# Substitutions in a minibinder against a MaoC-like protein

The target is a MaoC-like domain-containing protein from a Rhodobiaceae bacterium.

Target sequence: MSATPRPIREGDAFDLATHVFTADEIVAFASRFDPQPFHLEDDAARAMHFGRLSASGWHSAALFVRLFSQALAREHVRARLGPWQRIHALRWLKPARLGDAFAFTAKITGLAADRDRVGWQVATVHGEGMNQLGELAFVLNADVLIFNG

Starting binder: MLDLNLNKLQSSFKNPDGGYEYEYDEDKALKELKKQLKDQGYDFDDEELKEILPDVAFSIPKEFFK

Computed backbone of the complex, before any changes:
Amino acid sequence: MSATPRPIREGDAFDLATHVFTADEIVAFASRFDPQPFHLEDDAARAMHFGRLSASGWHSAALFVRLFSQALAREHVRARLGPWQRIHALRWLKPARLGDAFAFTAKITGLAADRDRVGWQVATVHGEGMNQLGELAFVLNADVLIFNG
Amino acid sequence: MLDLNLNKLQSSFKNPDGGYEYEYDEDKALKELKKQLKDQGYDFDDEELKEILPDVAFSIPKEFFK
């Protein structure tokens, strides 16, 4: 039999690891989802407000969601993310420049059973990305369905 | 796979210290994504789009990190 996974609880906190933004990754993501000059070319970025090749804010958001899904699977063997339901806040307070390292964390700040889907709960998730200078650079507060069957 | 341009789903705000912050803007996102999806053959009404918008914005880009 598998190990006994503990259920998701309000107050649970996750260290989602640190990600270093590389040039190839920044360009590949932005080419697909956010093709602006300052996400594609360092020369263009140096001439604009970021000052350096920078990742799309949506790159940080997508990375948070993937890392949270991975952490959830590791710590709660049968848990998995379902659809995101509502974005209460999603903010990008500092750029993610080439070579920056973001440490992502997540906390379950609310948890309620879904009335229509047995085994599903609506979790309110507070996510943060802290850069290598100790600055808060990314903030998410959102509701997501989590299966905790 | 849907092709989405996400750069217009947020608003910028200039801080008193001269820096810039960006934040997700639901009204702007609804308008922009409705247009982009229609150009790709998907004709959602506003209520349908509101329901799926958070998941579309997160889940499609998340699959990039396979």

All structures and binding outcomes here are computed, not measured.

## Step 1: D55→F, A57→Y

Q: In the binder's second helix, D55 touches target P83 and hydrogen-bonds to the W84 backbone, while A57 meets target W58. How do aromatics fare here?

A: Predicted binding is greatly reduced, so the starting design stays. The model cannot place the binder reliably. Crowding or the loss of aspartate's hydrogen bond could be responsible.

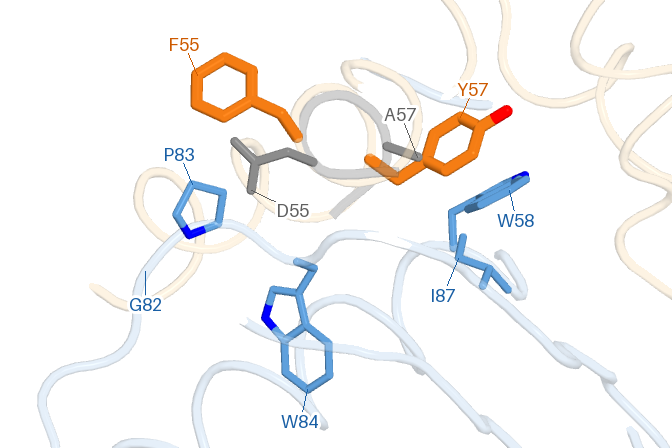
D55→F and A57→Y near target W58, P83 and W84, with old side chains gray, new ones orange and target residues blue. Dashes in these pictures mark polar contacts in a single prediction; the text goes by what most predictions agree on, which may be fewer bonds.

## Step 2: F64→Y

Q: Binder F64, in the same helix, rests against target A28, F29 and F33. What does adding a hydroxyl do?

A: Predicted binding is essentially unchanged, and F64 stays. Tyrosine contacts target R32 and F33 instead, apparently an even trade.

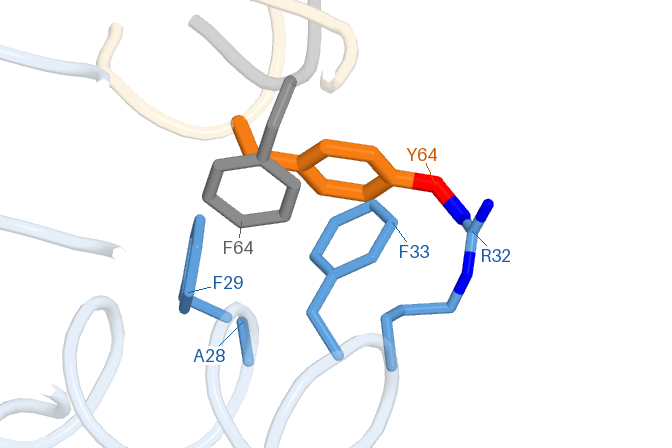
F64→Y beside target A28, F29, R32 and F33.

## Step 3: L6→S, Y22→F

Q: Binder loop residue L6 lies against target F33 and W58. Y22, in the second strand, hydrogen-bonds to target H49, touches F50 and pairs backbones with W92. What follows from changing both?

A: The design scores far below the start and is dropped. No dependable binding geometry emerges. Losing either leucine's nonpolar bulk or tyrosine's hydroxyl may matter.

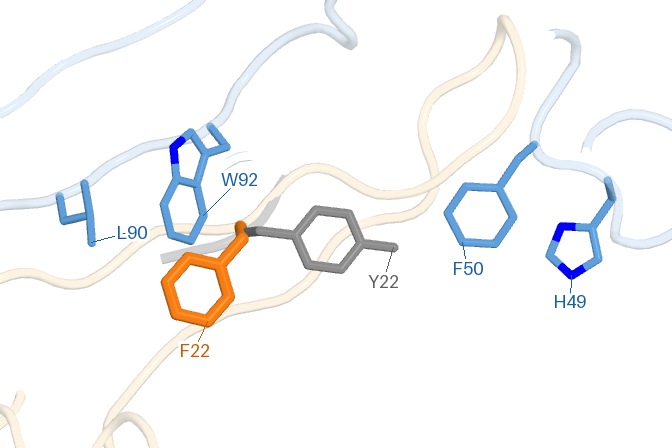
Y22→F near target H49, F50 and W92.

## Step 4: K62→A

Q: The binder's helical K62 lies against target V65 and R66. What happens when it shrinks to alanine?

A: The binder is predicted to bind much more tightly, making this the best design so far. Alanine contacts target A62 and V65, and binder F65 gains target E25. Removing a long, positive side chain from beside the target's arginine probably relieves repulsion and crowding.

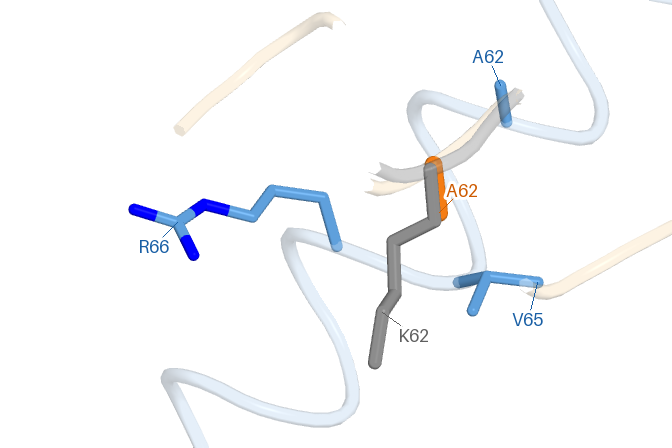
K62→A beside target A62, V65 and R66.

## Step 5: L4→Y, K66→F

Q: Binder loop residue L4 grazes target R32 and F33, and terminal K66 sits against the like-charged target R66. How does the design respond to rings at both positions?

A: Predicted affinity falls, and neither is kept. Y4 meets target F33 and F66 meets target R66, but binder D55 and F58 lose packing against target W84 and W58, respectively. Those losses may outweigh the removal of repulsion.

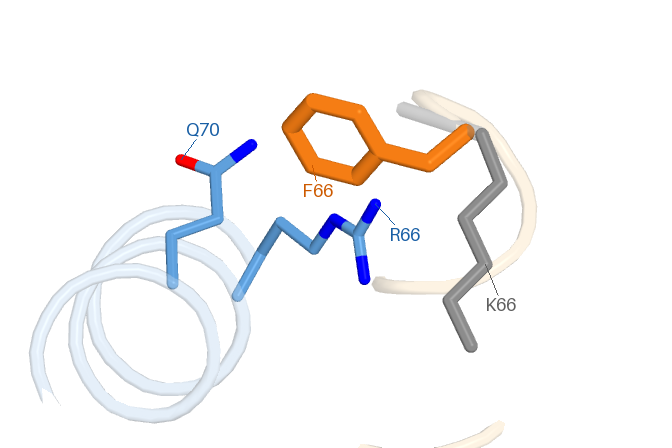
K66→F near target R66 and Q70.

## Step 6: N7→D, F65→Y

Q: Binder loop residue N7 touches target Q36, while helical F65 nestles among target E25, F29, H59, A62, L63 and R66. What comes of making both more polar?

A: The pair is predicted to diminish binding and is discarded. D7 hydrogen-bonds to target Q36 but approaches the negative D34. Y65 hydrogen-bonds to target H59 and R66 but loses E25. Repulsion, or the cost of burying a hydroxyl, may outweigh the new bonds.

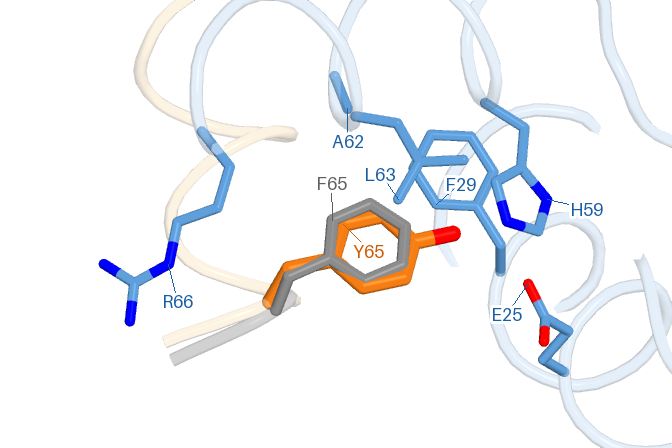
F65→Y among target F29, H59, L63 and R66.

## Step 7: N7→A, Y24→F, P61→I

Q: Binder N7 touches target Q36, strand residue Y24 contacts target W58, I87 and L90, and helical P61 meets target F29 and F33. What do less polar or larger nonpolar replacements do?

A: Predicted binding is improved, and all three enter the best design so far. A7 only brushes target Q36, F24 adds target W92, and I61 also reaches target W58, A61 and A62. Binder L4 settles against target W58. Fuller hydrophobic packing is a plausible cause, though no substitution can be credited alone.

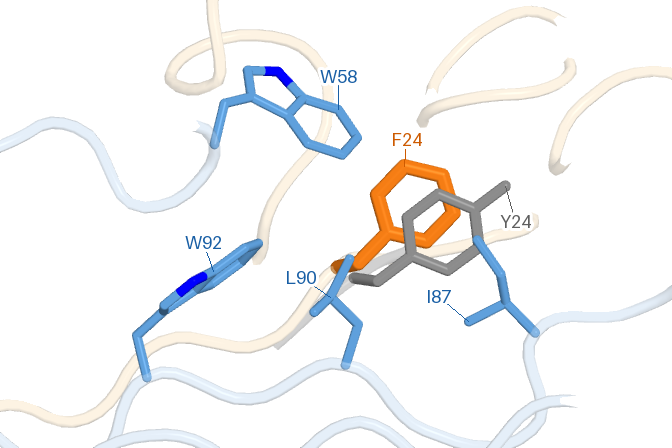
Y24→F beside target W58, I87, L90 and W92.

## Step 8: E21→Y, E23→L, F24→M

Q: Along the binder's second strand, E21 touches target L93, E23 touches target R91, and F24 contacts target W58, I87, L90 and W92. How does this reworked strand fare?

A: Predicted affinity falls sharply, so the previous strand stays. Y21 and L23 keep their neighbours, but M24 loses both target tryptophans. The missing ring may be costly, as may the loss of negative charge near target R91.

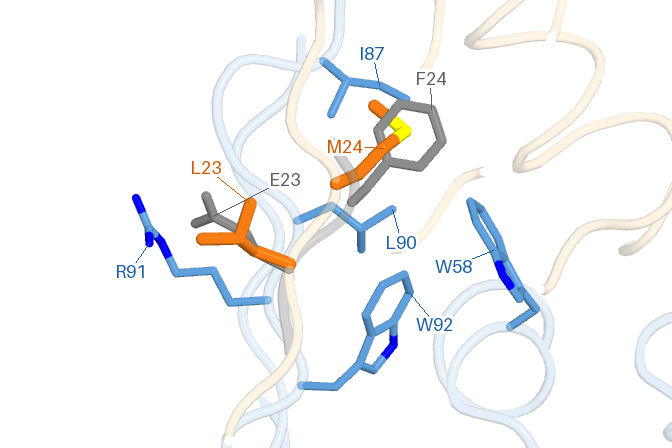
F24→M and E23→L near target W58, R91 and W92.

## Step 9: L9→V, F58→L

Q: Binder loop residue L9 skims target W58, while helical F58 sits among target W58, V65, W84, I87 and L140. What is the effect of smaller side chains?

A: The variant is predicted to bind more weakly and is set aside. V9 now contacts target W58, but binder L58 and L4 lose it. Leucine may fill this hydrophobic pocket less completely than phenylalanine.

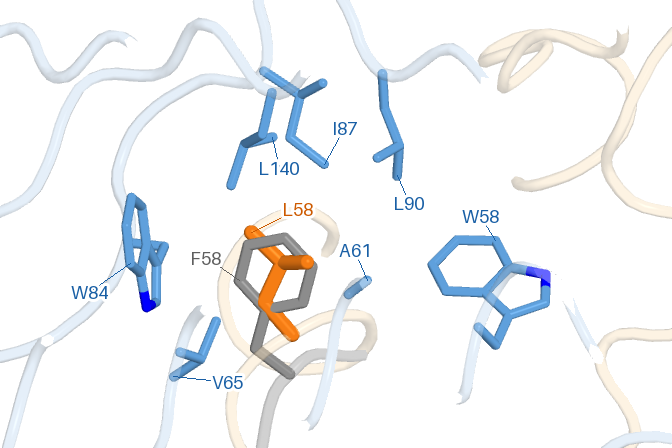
F58→L among target W58, V65, W84, I87 and L140.

## Step 10: Q10→R, E23→K, I61→F

Q: Binder Q10, in the first strand, grazes target W92, and E23 touches target R91. Binder I61 contacts target F29, F33, W58, A61 and A62. What do positive charges and a ring bring?

A: The result scores far below the best design so far and is not kept. R10 makes little contact, K23 pulls away from target R91, and F61 loses target A61. Repulsion from the arginine or an awkward ring fit could contribute.

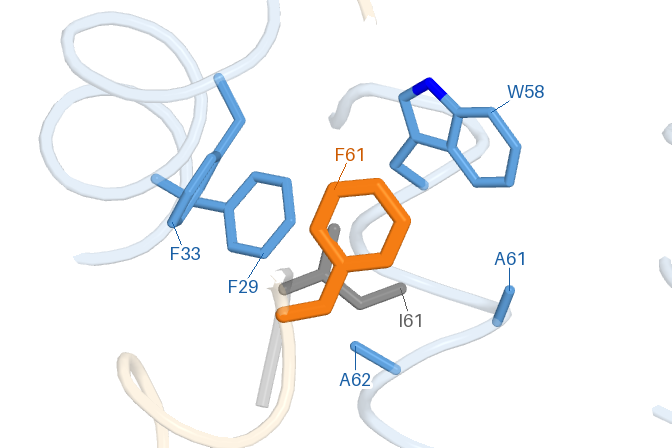
I61→F near target F29, F33, W58 and A61.

## Step 11: L6→Y, E23→S, E63→R

Q: Binder L6 now contacts target D34, G57, W58 and W92, E23 touches target R91, and helical E63 brushes target R32. What happens when all three change?

A: Predicted binding is about the same, and none is adopted. Y6 lies against target F33 and W58, S23 still meets target R91, and R63 has no consistent partner. Binder L4 loses target W58 while L9 and Q10 gain it, perhaps compensating. The glutamate at binder position 23 appears dispensable here.

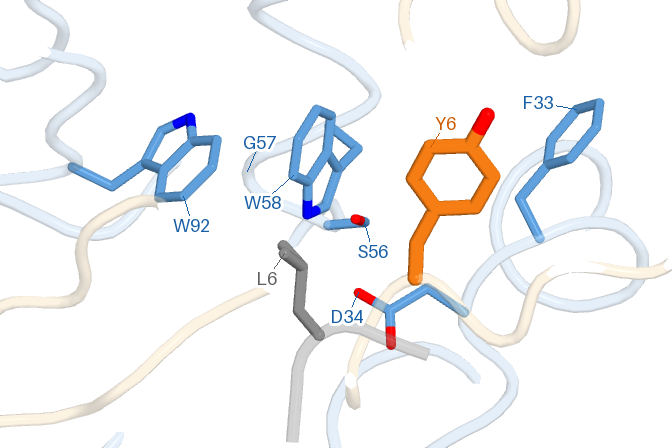
L6→Y near target F33, D34, W58 and W92.

## Step 12: L4→N, Q10→S, F65→M

Q: Binder L4 packs against target W58 and makes a backbone hydrogen bond there, Q10 skims target W92, and F65 contacts target A62, L63 and R66. How do these replacements fare?

A: Predicted binding is greatly reduced, and all are dropped. N4 shifts to target F33, S10 remains peripheral, and binder L6 loses target G57 and W92. M65 keeps its neighbours, so the loop rearrangement is the visible suspect, though the lost ring may also count.

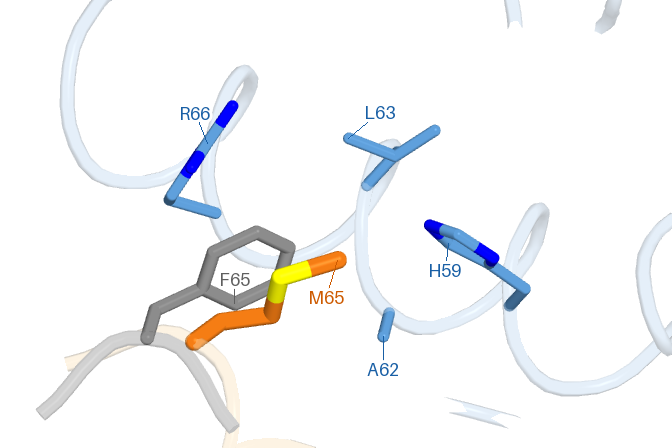
F65→M beside target H59, A62, L63 and R66.

## Step 13: E63→S, K66→D

Q: Binder E63 only brushes target R32, and K66 now lacks a consistent partner. What do serine and aspartate do here?

A: Together they are predicted to boost binding and join the best design so far. S63 grazes target R32 and F33, and D66 grazes target R66. Such faint contacts explain little, though a negative charge near the target's R66 may help.

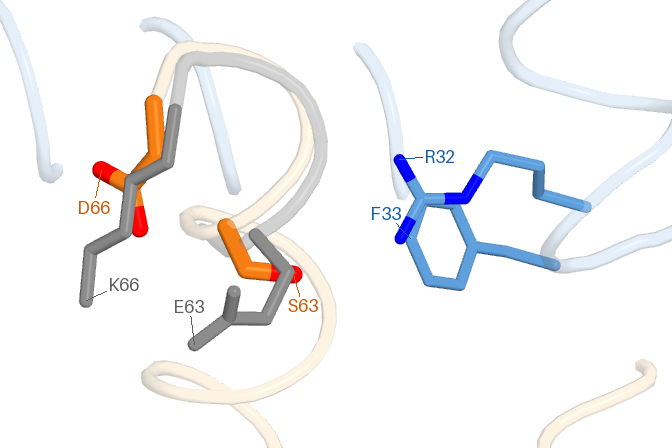
E63→S and K66→D, with target R32 and F33.

## Step 14: F24→M, A57→G, I60→V

Q: Binder F24 contacts target W58, I87, L90 and W92. In the helix, A57 skims target W58 and I60 meets target F33. What does trimming them do?

A: The design is predicted to bind much more weakly and is discarded. M24 loses target W92, V60 leaves target F33, and G57 stays marginal. Thinner packing is a likely contributor, and glycine may destabilize the helix.

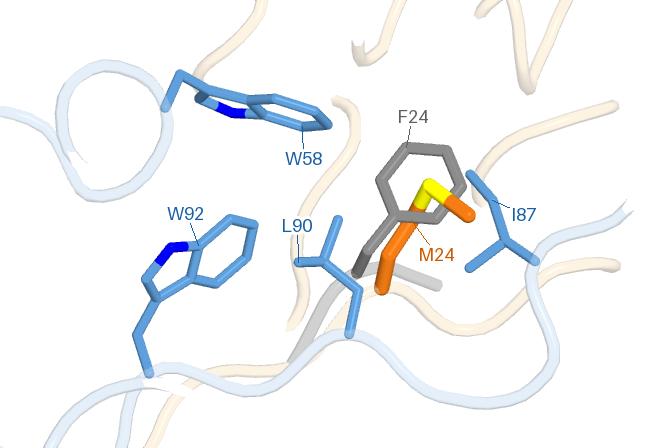
F24→M beside target W58, I87, L90 and W92.

## Step 15: N5→Q, F64→Q, D66→N

Q: Binder loop residue N5 lightly touches target F33 through Q36, F64 contacts target E25, A28, F29 and F33, and D66 grazes target R66. How do these amides fare?

A: Predicted affinity drops steeply, and none is retained. Q5 hydrogen-bonds to target Q36. Q64 bonds to target R32 but loses E25 and A28, while N66 has no lasting contact. The new bonds apparently cannot replace the ring, the charge, or both.

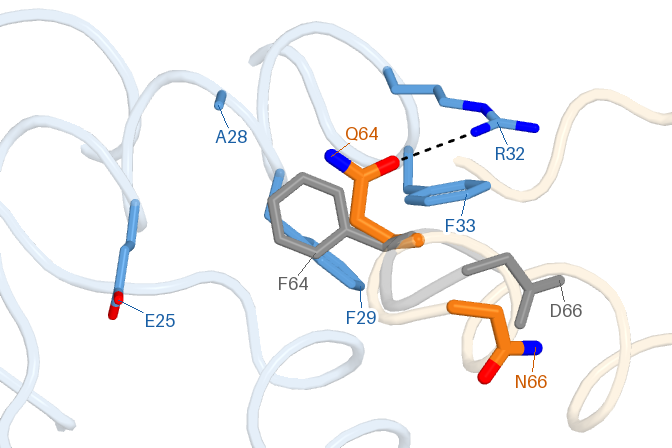
F64→Q and D66→N, with target A28, F29, R32 and F33.

## Step 16: L4→M, N5→D, F64→Y

Q: Binder L4 lies against target W58, N5 skirts target D34, and F64 contacts target E25, A28, F29 and F33. What does this combination do?

A: It scores below the best design so far, which stands. M4 leaves target W58, D5 sits near the like-charged target D34, and Y64 loses target E25. Since F64→Y alone made little difference in an earlier design, the loop substitutions are the likelier cause.

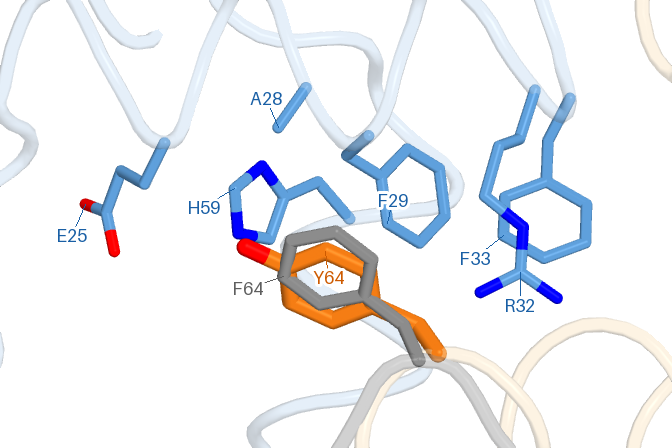
F64→Y near target E25, A28, F29 and F33.

## Step 17: A57→L, I61→D

Q: Binder A57 skims target W58, and I61 contacts target F33, W58, A61 and A62. What follows from leucine and aspartate here?

A: Predicted binding is greatly reduced, and both are dropped. L57 packs against target W58, but D61 retains only target A62. A charge probably suits this hydrophobic patch poorly.

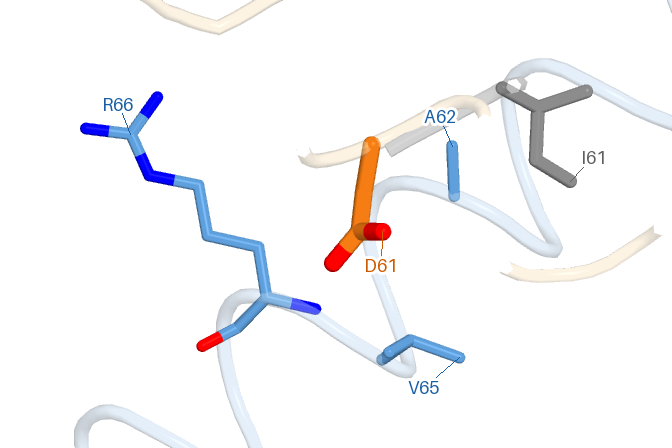
I61→D near target A62, V65 and R66, with the old binder overlaid on the new pose.

## The final design

The best design overall comes from step 13 and carries N7→A, Y24→F, P61→I, K62→A, E63→S and K66→D. It is predicted to bind much more tightly than the start, with a confidently modelled interface.

Final binder: MLDLNLAKLQSSFKNPDGGYEYEFDEDKALKELKKQLKDQGYDFDDEELKEILPDVAFSIIASFFD

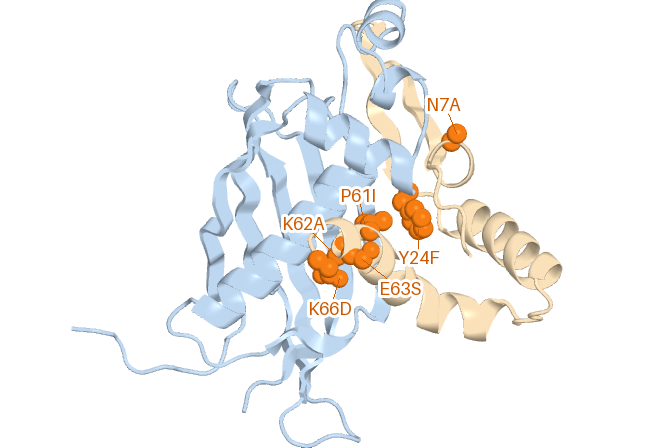
The final complex, with the target pale blue, the binder pale orange and side chains that differ from the start as orange spheres.

## What this target wants

The predictions favor hydrophobic packing around target W58, shared by binder L4, L6, F24, F58 and I61. Phenylalanine appears to suit binder positions 24 and 58, and a branched aliphatic side chain position 61. Binder I60 and aromatic F64 cover target F33, while F65 meets target L63 and R66.

The favored design also pairs binder Y22 and F24 with the backbone of target W92 and L90. It keeps hydrogen bonds from binder Y22 to target H49 and from binder D55 to target W84.

Near target R66, the predictions favor a small residue over lysine at binder position 62, the only gain traced to a single substitution, and possibly an acid at position 66. More tentatively, because these changes came in groups, they argue against acids near target D34, a charge at binder position 61, replacing binder A57, and trading interface rings for methionine or glutamine.